# Side-chain choices in a nanobody against a pentapeptide repeat protein

The target, a pentapeptide repeat-containing protein from Balneolaceae: MTSKSYFSDEEFSGIDFTVQEPVKADYENCRFLNCKFPKADLSEFGFIECEFEGCDLSMAKLYGVTIRDCRFLECKLIGLQFDSCNDFSFSAEFKSSNLNLSSFFGVKLNHGKFKDCTLQEVDFTQTQLKESLFENCDLARATFSATLLQKADLSTSYNYSIDPELNQIRGAKFSLQGLPGLLDKYGIVVE

The starting nanobody: QVQLQESGGGLVQPGGSLRLSCAASGFTLRFYRTYWVRQAPEKGLEWVSVISGGRGKTNYADSVKGRFTVSRDNAKNTLYLQMNSLKPEDAAQYYCAKLEMDEYEEVTLVRGQGTQVTVSS

Modelled complex:
Amino acid sequence: MTSKSYFSDEEFSGIDFTVQEPVKADYENCRFLNCKFPKADLSEFGFIECEFEGCDLSMAKLYGVTIRDCRFLECKLIGLQFDSCNDFSFSAEFKSSNLNLSSFFGVKLNHGKFKDCTLQEVDFTQTQLKESLFENCDLARATFSATLLQKADLSTSYNYSIDPELNQIRGAKFSLQGLPGLLDKYGIVVE
Amino acid sequence: QVQLQESGGGLVQPGGSLRLSCAASGFTLRFYRTYWVRQAPEKGLEWVSVISGGRGKTNYADSVKGRFTVSRDNAKNTLYLQMNSLKPEDAAQYYCAKLEMDEYEEVTLVRGQGTQVTVSS
Repeated sequence: MTSKSYFSDEEFSGIDFTVQEPVKADYENCRFLNCKFPKADLSEFGFIECEFEGCDLSMAKLYGVTIRDCRFLECKLIGLQFDSCNDFSFSAEFKSSNLNLSSFFGVKLNHGKFKDCTLQEVDFTQTQLKESLFENCDLARATFSATLLQKADLSTSYNYSIDPELNQIRGAKFSLQGLPGLLDKYGIVVE
Repeated sequence: QVQLQESGGGLVQPGGSLRLSCAASGFTLRFYRTYWVRQAPEKGLEWVSVISGGRGKTNYADSVKGRFTVSRDNAKNTLYLQMNSLKPEDAAQYYCAKLEMDEYEEVTLVRGQGTQVTVSS
């Protein structure tokens, strides 16, 4: 009580949290519309069933943050360390968002959904992504190592490089155009 | 002001060991993902290892896996790279690095001045 507030069913619109420091709290069923959080210290904040639309959370500190059943739409999420979050019940969906340089290292995100996202240089090392969907995503230079991708659907995504010997890809979907990305370790030339 | 200062490089024979240090100031190391990268004369910048913020999960490039160990001392705010079984191809300028937002709100990898590792017989 004395160190953490609680907000429920509220909307926060157009707030620049680089000017107004965000209140350390658990936010449940809240909506953040066109808010700016770049480099904000969100350590130990809770977000449960929250929606972020048009927000910039780039380089925010996520140490001990709870993210459960959250949705990110049209957000700038550059350089986020999701592996620093509270990993119990972590869940999120991303649409039309820029997640470049972010990390999901060791995160459990089976059935995860990424739609129309940029995921350049994202770290998916040891990420659980079984039956996940990457719909129309740019995965240039994203890292897949010891990644669980069984039955994941990458058939509409592009620029990925995934070594089949280092990742679990049984049942995963790839487009014909994207298949060379499974052979990059051999240094082949594709014309 | 964020500052990273690498040290501990030097000349070593093949098969030898070195321990690199990276003193960090202007930020608390345990909260941020940090990297070791290297640059050899005929190559671009190459990722070597990473340690996550918080729980300290680690990963390594295939070329160094099993030979190098990244670690940190949160009390001293210092990142380390223990390099064993060194090979001539490990010779490079080594940098520690973190992501940072510049004055134009662009996220880039910021590194120190580096420390040179030379491996020769």

The target site lies mostly in loops. It combines hydrophobic residues (M59, I78, L101, F105) with polar ones (Q81, S103, T125) and charged ones (K39, K61, D87, D123).

Every structure here is modelled, and every effect on binding comes from a computed interface score rather than a measurement. Numbering is sequential along each chain, not by an antibody scheme. Each candidate is built from and compared with the current lead, initially the starting nanobody.

## L99->A

Problem: What follows when L99->A shortens a side chain in the nanobody's CDR3?

Solution: The candidate ranks worse. Alanine offers less hydrophobic surface than leucine, but neither design is placed reliably on the target, so no particular contact can be blamed.

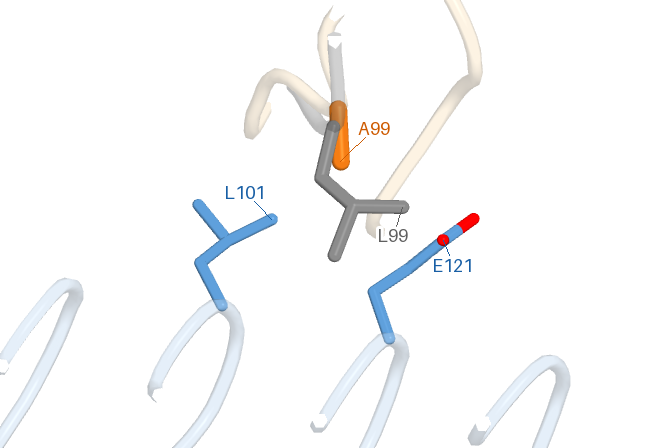
L99->A near target L101 and E121, with the old binder overlaid on the new pose (old side chain gray, new orange, target residues blue). Here and below, any dashes link polar atoms that lie close in one sampled model; some don't hold up in repeat predictions, and the text doesn't count them.

## Y32->K

Problem: How does Y32->K in the nanobody's CDR1 fare?

Solution: It is predicted to bind worse. An aromatic ring gives way to a flexible, positive side chain, but both poses are too uncertain to explain the result.

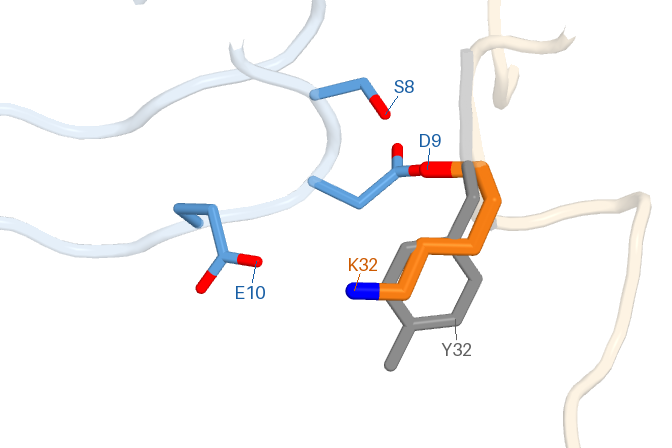
Y32->K near target S8, D9 and E10, with the old binder overlaid on the new pose.

## V107->F

Problem: V107->F puts an aromatic ring in CDR3. What is the effect?

Solution: The candidate is inferior by the score. The extra bulk may be hard to accommodate, although neither model is dependable enough to show this.

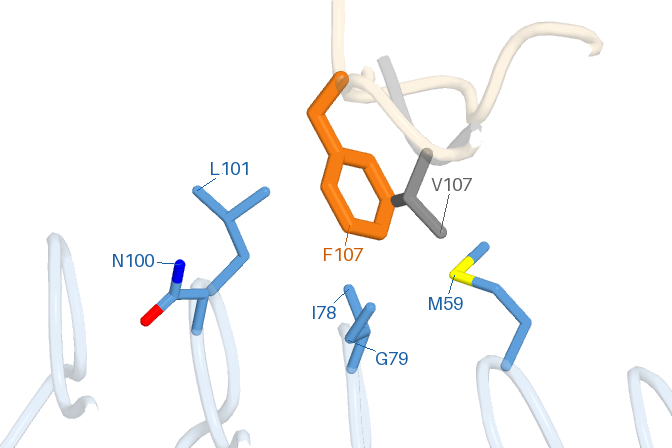
V107->F with target M59, I78 and L101.

## R33->S

Problem: What does R33->S in CDR1 do to the starting nanobody?

Solution: The modelled interaction gets weaker. Serine lacks arginine's reach and charge, but with both binding modes unsettled, the cause stays open.

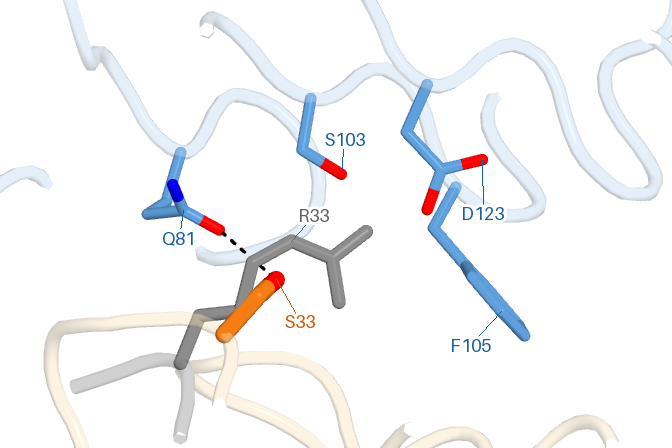
R33->S with target Q81, S103, F105 and D123.

## F31->L

Problem: F31->L makes an aromatic CDR1 residue aliphatic. How does it rank?

Solution: It ranks worse, and the starting nanobody remains the current lead. Ring shape or size may matter here, though neither design supplies trustworthy contacts.

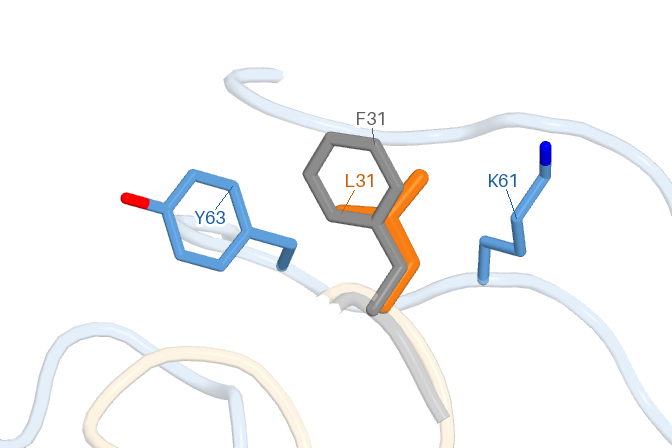
F31->L with target K61 and Y63.

## K57->R

Problem: K57->R exchanges one positive residue for another in CDR2. What happens?

Solution: The candidate is predicted to bind better and becomes the current lead. The lysine version has no reliable placement, whereas nanobody R57 hydrogen-bonds to the backbone of target F105 and rests against F105 and G106. Arginine's flat guanidinium group, able both to pack and to donate hydrogen bonds, plausibly suits this loop.

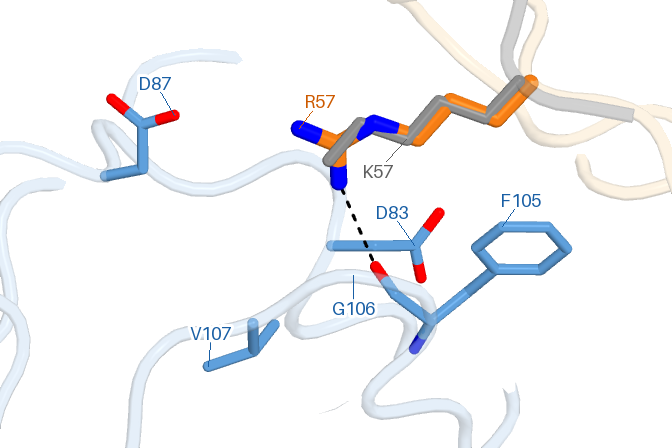
K57->R with target D83, D87, F105 and G106.

## R33->Q

Problem: With R57 carried forward, how does R33->Q in CDR1 compare?

Solution: It ranks far worse. In the current lead, R33 forms a salt bridge with target D123, hydrogen-bonds to target S103 and, through its backbone, to target Q81, and packs against all three. The glutamine candidate cannot be placed with confidence, perhaps because a shorter, neutral side chain cannot supply the salt bridge.

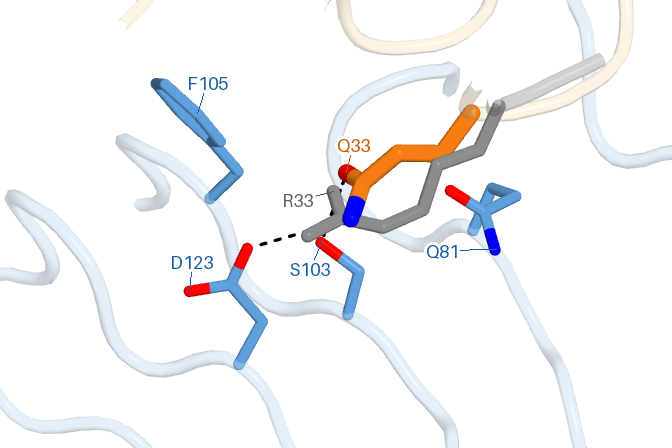
R33->Q with target Q81, S103, F105 and D123.

## R33->L

Problem: What if R33->L makes this position hydrophobic?

Solution: The modelled interaction gets much weaker, and the pose becomes uncertain. Leucine's side chain can neither pair with target D123 nor hydrogen-bond to target S103, which probably explains the drop.

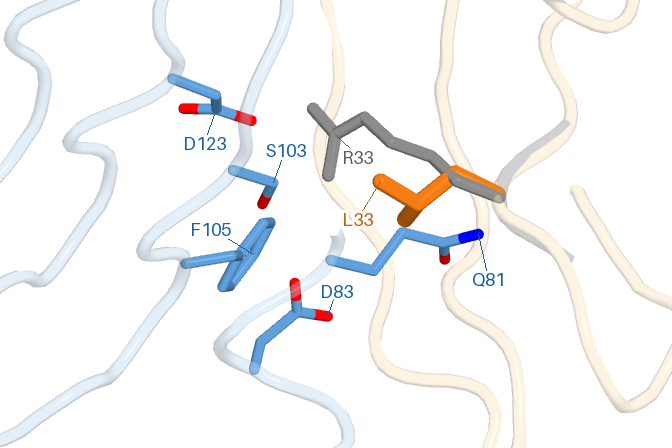
R33->L overlaid on the earlier design's pose, with target Q81, S103 and D123.

## N59->Y

Problem: N59->Y enlarges a polar residue in CDR2. What is the outcome?

Solution: The candidate is far inferior by the score. Nanobody N59 hydrogen-bonds to target T125, while the tyrosine version finds no convincing pose. The ring may be too large for the space that the small amide occupies.

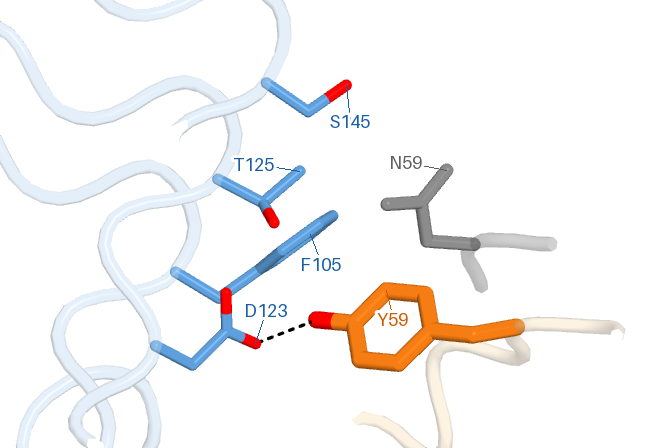
N59->Y with target F105, D123, T125 and S145.

## R33->S alongside R57

Problem: How does R33->S fare now that the nanobody carries R57?

Solution: It is predicted to bind far worse, and its placement is unreliable. Serine can hydrogen-bond, but being short and uncharged, it seems unable to replace arginine's links to target S103 and D123.

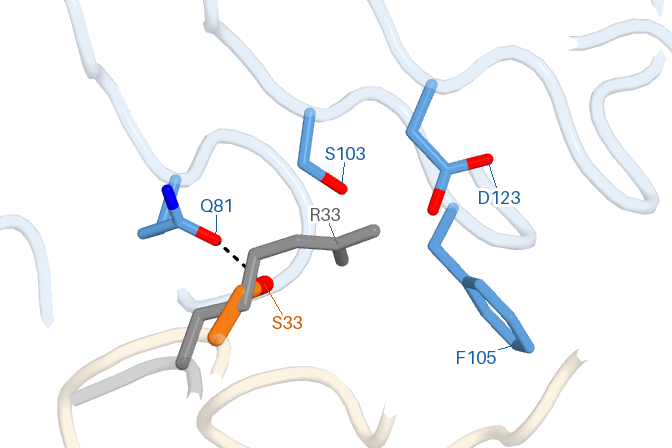
R33->S with target Q81, S103, F105 and D123.

## R30->E

Problem: R30->E reverses a charge in CDR1. How does the candidate rank?

Solution: It ranks far better and becomes the current lead. Nanobody R30 hydrogen-bonds to target Y63, whereas E30 makes no consistent contact, so the contacts do not explain the gain. One possibility is a better electrostatic match to target lysines such as K61.

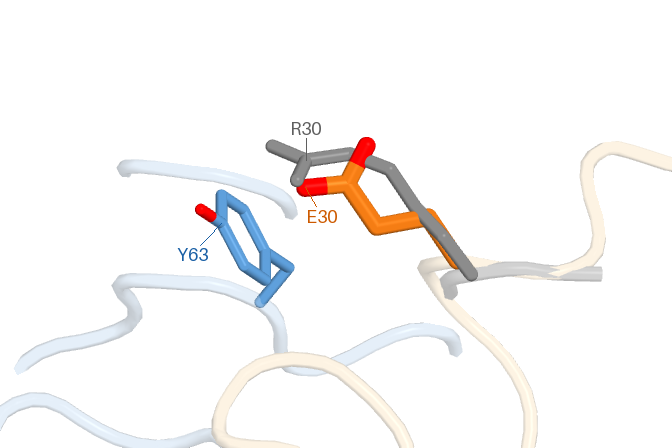
R30->E with target Y63.

## Y32->W

Problem: In the nanobody carrying E30 and R57, what does Y32->W in CDR1 do?

Solution: The modelled interaction gets much stronger, making this the current lead. Tyrosine only grazes target K61 and Q81, while tryptophan packs against K61. Its broader ring probably covers the lysine's long side chain better. The gain comes despite the loss of a backbone hydrogen bond from nanobody G53 to target Q81.

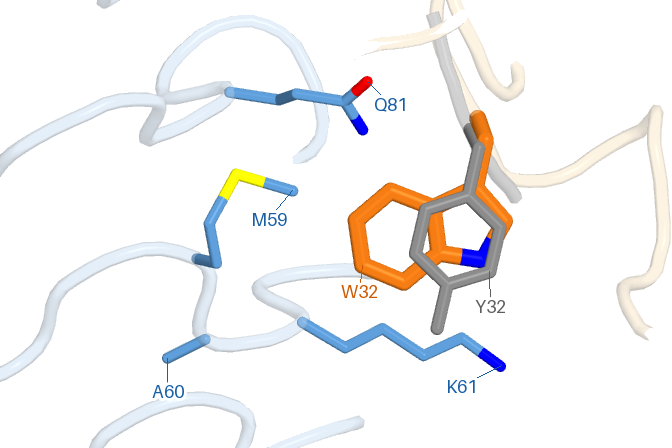
Y32->W with target M59, A60, K61 and Q81.

## L99->M

Problem: L99->M keeps a CDR3 position hydrophobic but changes its shape. What results?

Solution: The candidate is inferior by the score. Both side chains lie against target M59 and L101, so the contacts offer no explanation. Methionine's greater flexibility may make it costlier to hold in place.

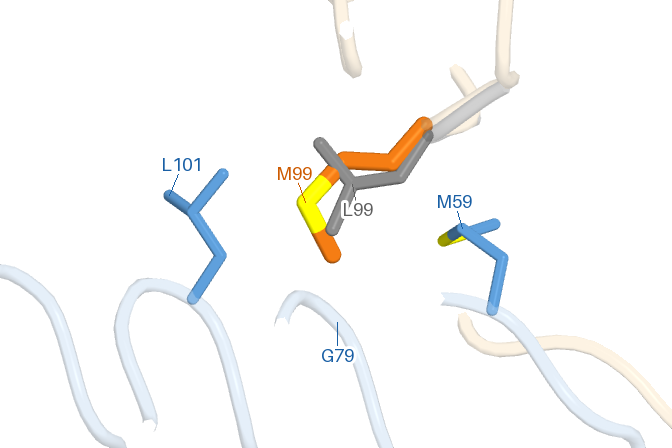
L99->M with target M59, G79 and L101.

## N59->Y alongside E30 and W32

Problem: How does N59->Y in CDR2 fare once the nanobody has E30 and W32?

Solution: It ranks far worse. Asparagine here packs against target F105 and T125. Tyrosine keeps both partners and adds packing and a hydrogen bond with target S145, so the contacts alone would suggest a gain. Fitting the larger ring may carry a cost that they do not reveal.

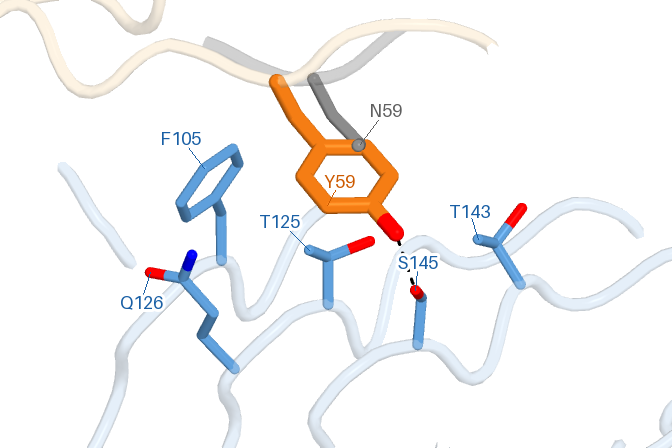
N59->Y with target F105, T125 and S145.

## R33->L alongside E30 and W32

Problem: What is the effect of R33->L in the altered CDR1?

Solution: The candidate is predicted to bind far worse. Leucine retains the backbone hydrogen bond to target Q81 and the packing against Q81 and S103. It loses the hydrogen bond to target S103 and all contact with target D123, and nanobody R55 loses its hydrogen bond to the backbone of target C85. Together with the glutamine and serine results, this suggests that the position needs both length and positive charge.

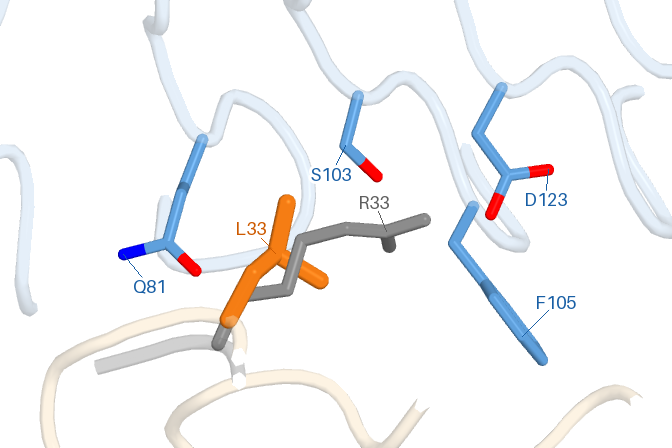
R33->L with target Q81, S103, F105 and D123.

## L99->Y

Problem: L99->Y brings a ring and a hydroxyl to CDR3. How does it compare?

Solution: It ranks about the same, and the current lead keeps leucine. Tyrosine stays against target L101, gives up target M59 and hydrogen-bonds to target E121, while nanobody W32 picks up packing with M59. These changes may roughly cancel.

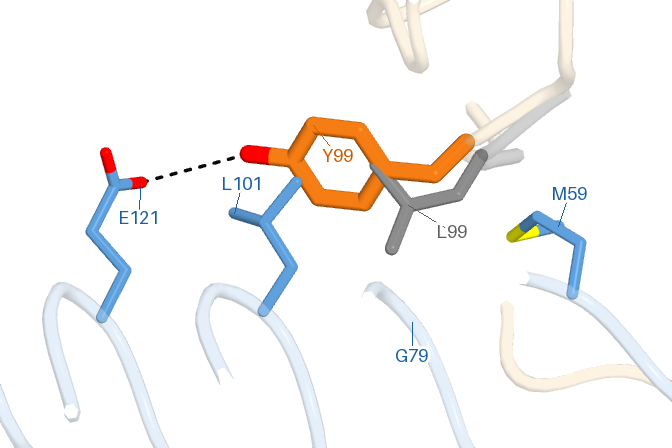
L99->Y with target M59, G79, L101 and E121.

## R30->E, Y32->W and K57->R together

The best design overall carries these three substitutions. It is far superior to the start by the score, and its interface is predicted with confidence.

Its sequence: QVQLQESGGGLVQPGGSLRLSCAASGFTLEFWRTYWVRQAPEKGLEWVSVISGGRGRTNYADSVKGRFTVSRDNAKNTLYLQMNSLKPEDAAQYYCAKLEMDEYEEVTLVRGQGTQVTVSS

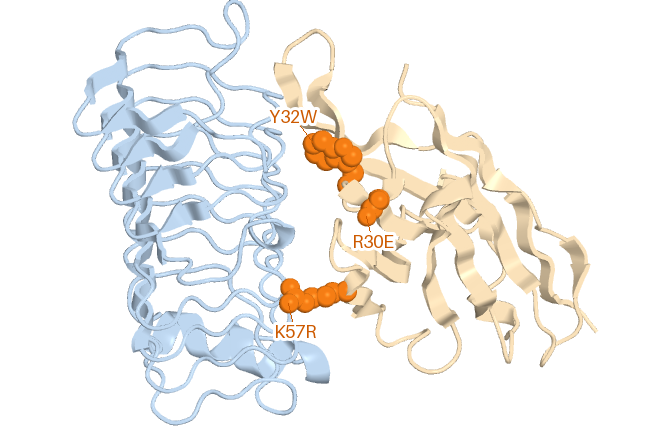
The final complex, with the target pale blue, the nanobody pale orange and the side chains that differ from the start as orange spheres.

## What this target wants from a binder

In CDR1, the predictions favor arginine at 33 to reach target D123 and S103, a broad aromatic ring at 32 against target K61, and glutamate over arginine at 30. Nanobody F31, which lies against target K61 and Y63, is preferred to leucine, although that comparison comes only from the uncertain starting model.

In CDR2, they favor arginine at 57 against target F105 and G106, and a compact asparagine at 59 beside target F105 and T125. Nanobody R55, never varied, adds a salt bridge with target D87 and hydrogen bonds to the backbone of target D83 and C85.

In CDR3, L99 and V107 cover the hydrophobic patch formed by target M59, I78 and L101, with tyrosine tolerated at 99. Nanobody E100 pairs with target K39, and nanobody M101 packs against target P38, K39, S58 and M59, but neither is tested by substitution.

The predictions most strongly disfavor glutamine, leucine or serine at nanobody position 33 and tyrosine at 59, even when that tyrosine adds contacts. They also count against alanine or methionine at 99, lysine at 32 and phenylalanine at 107.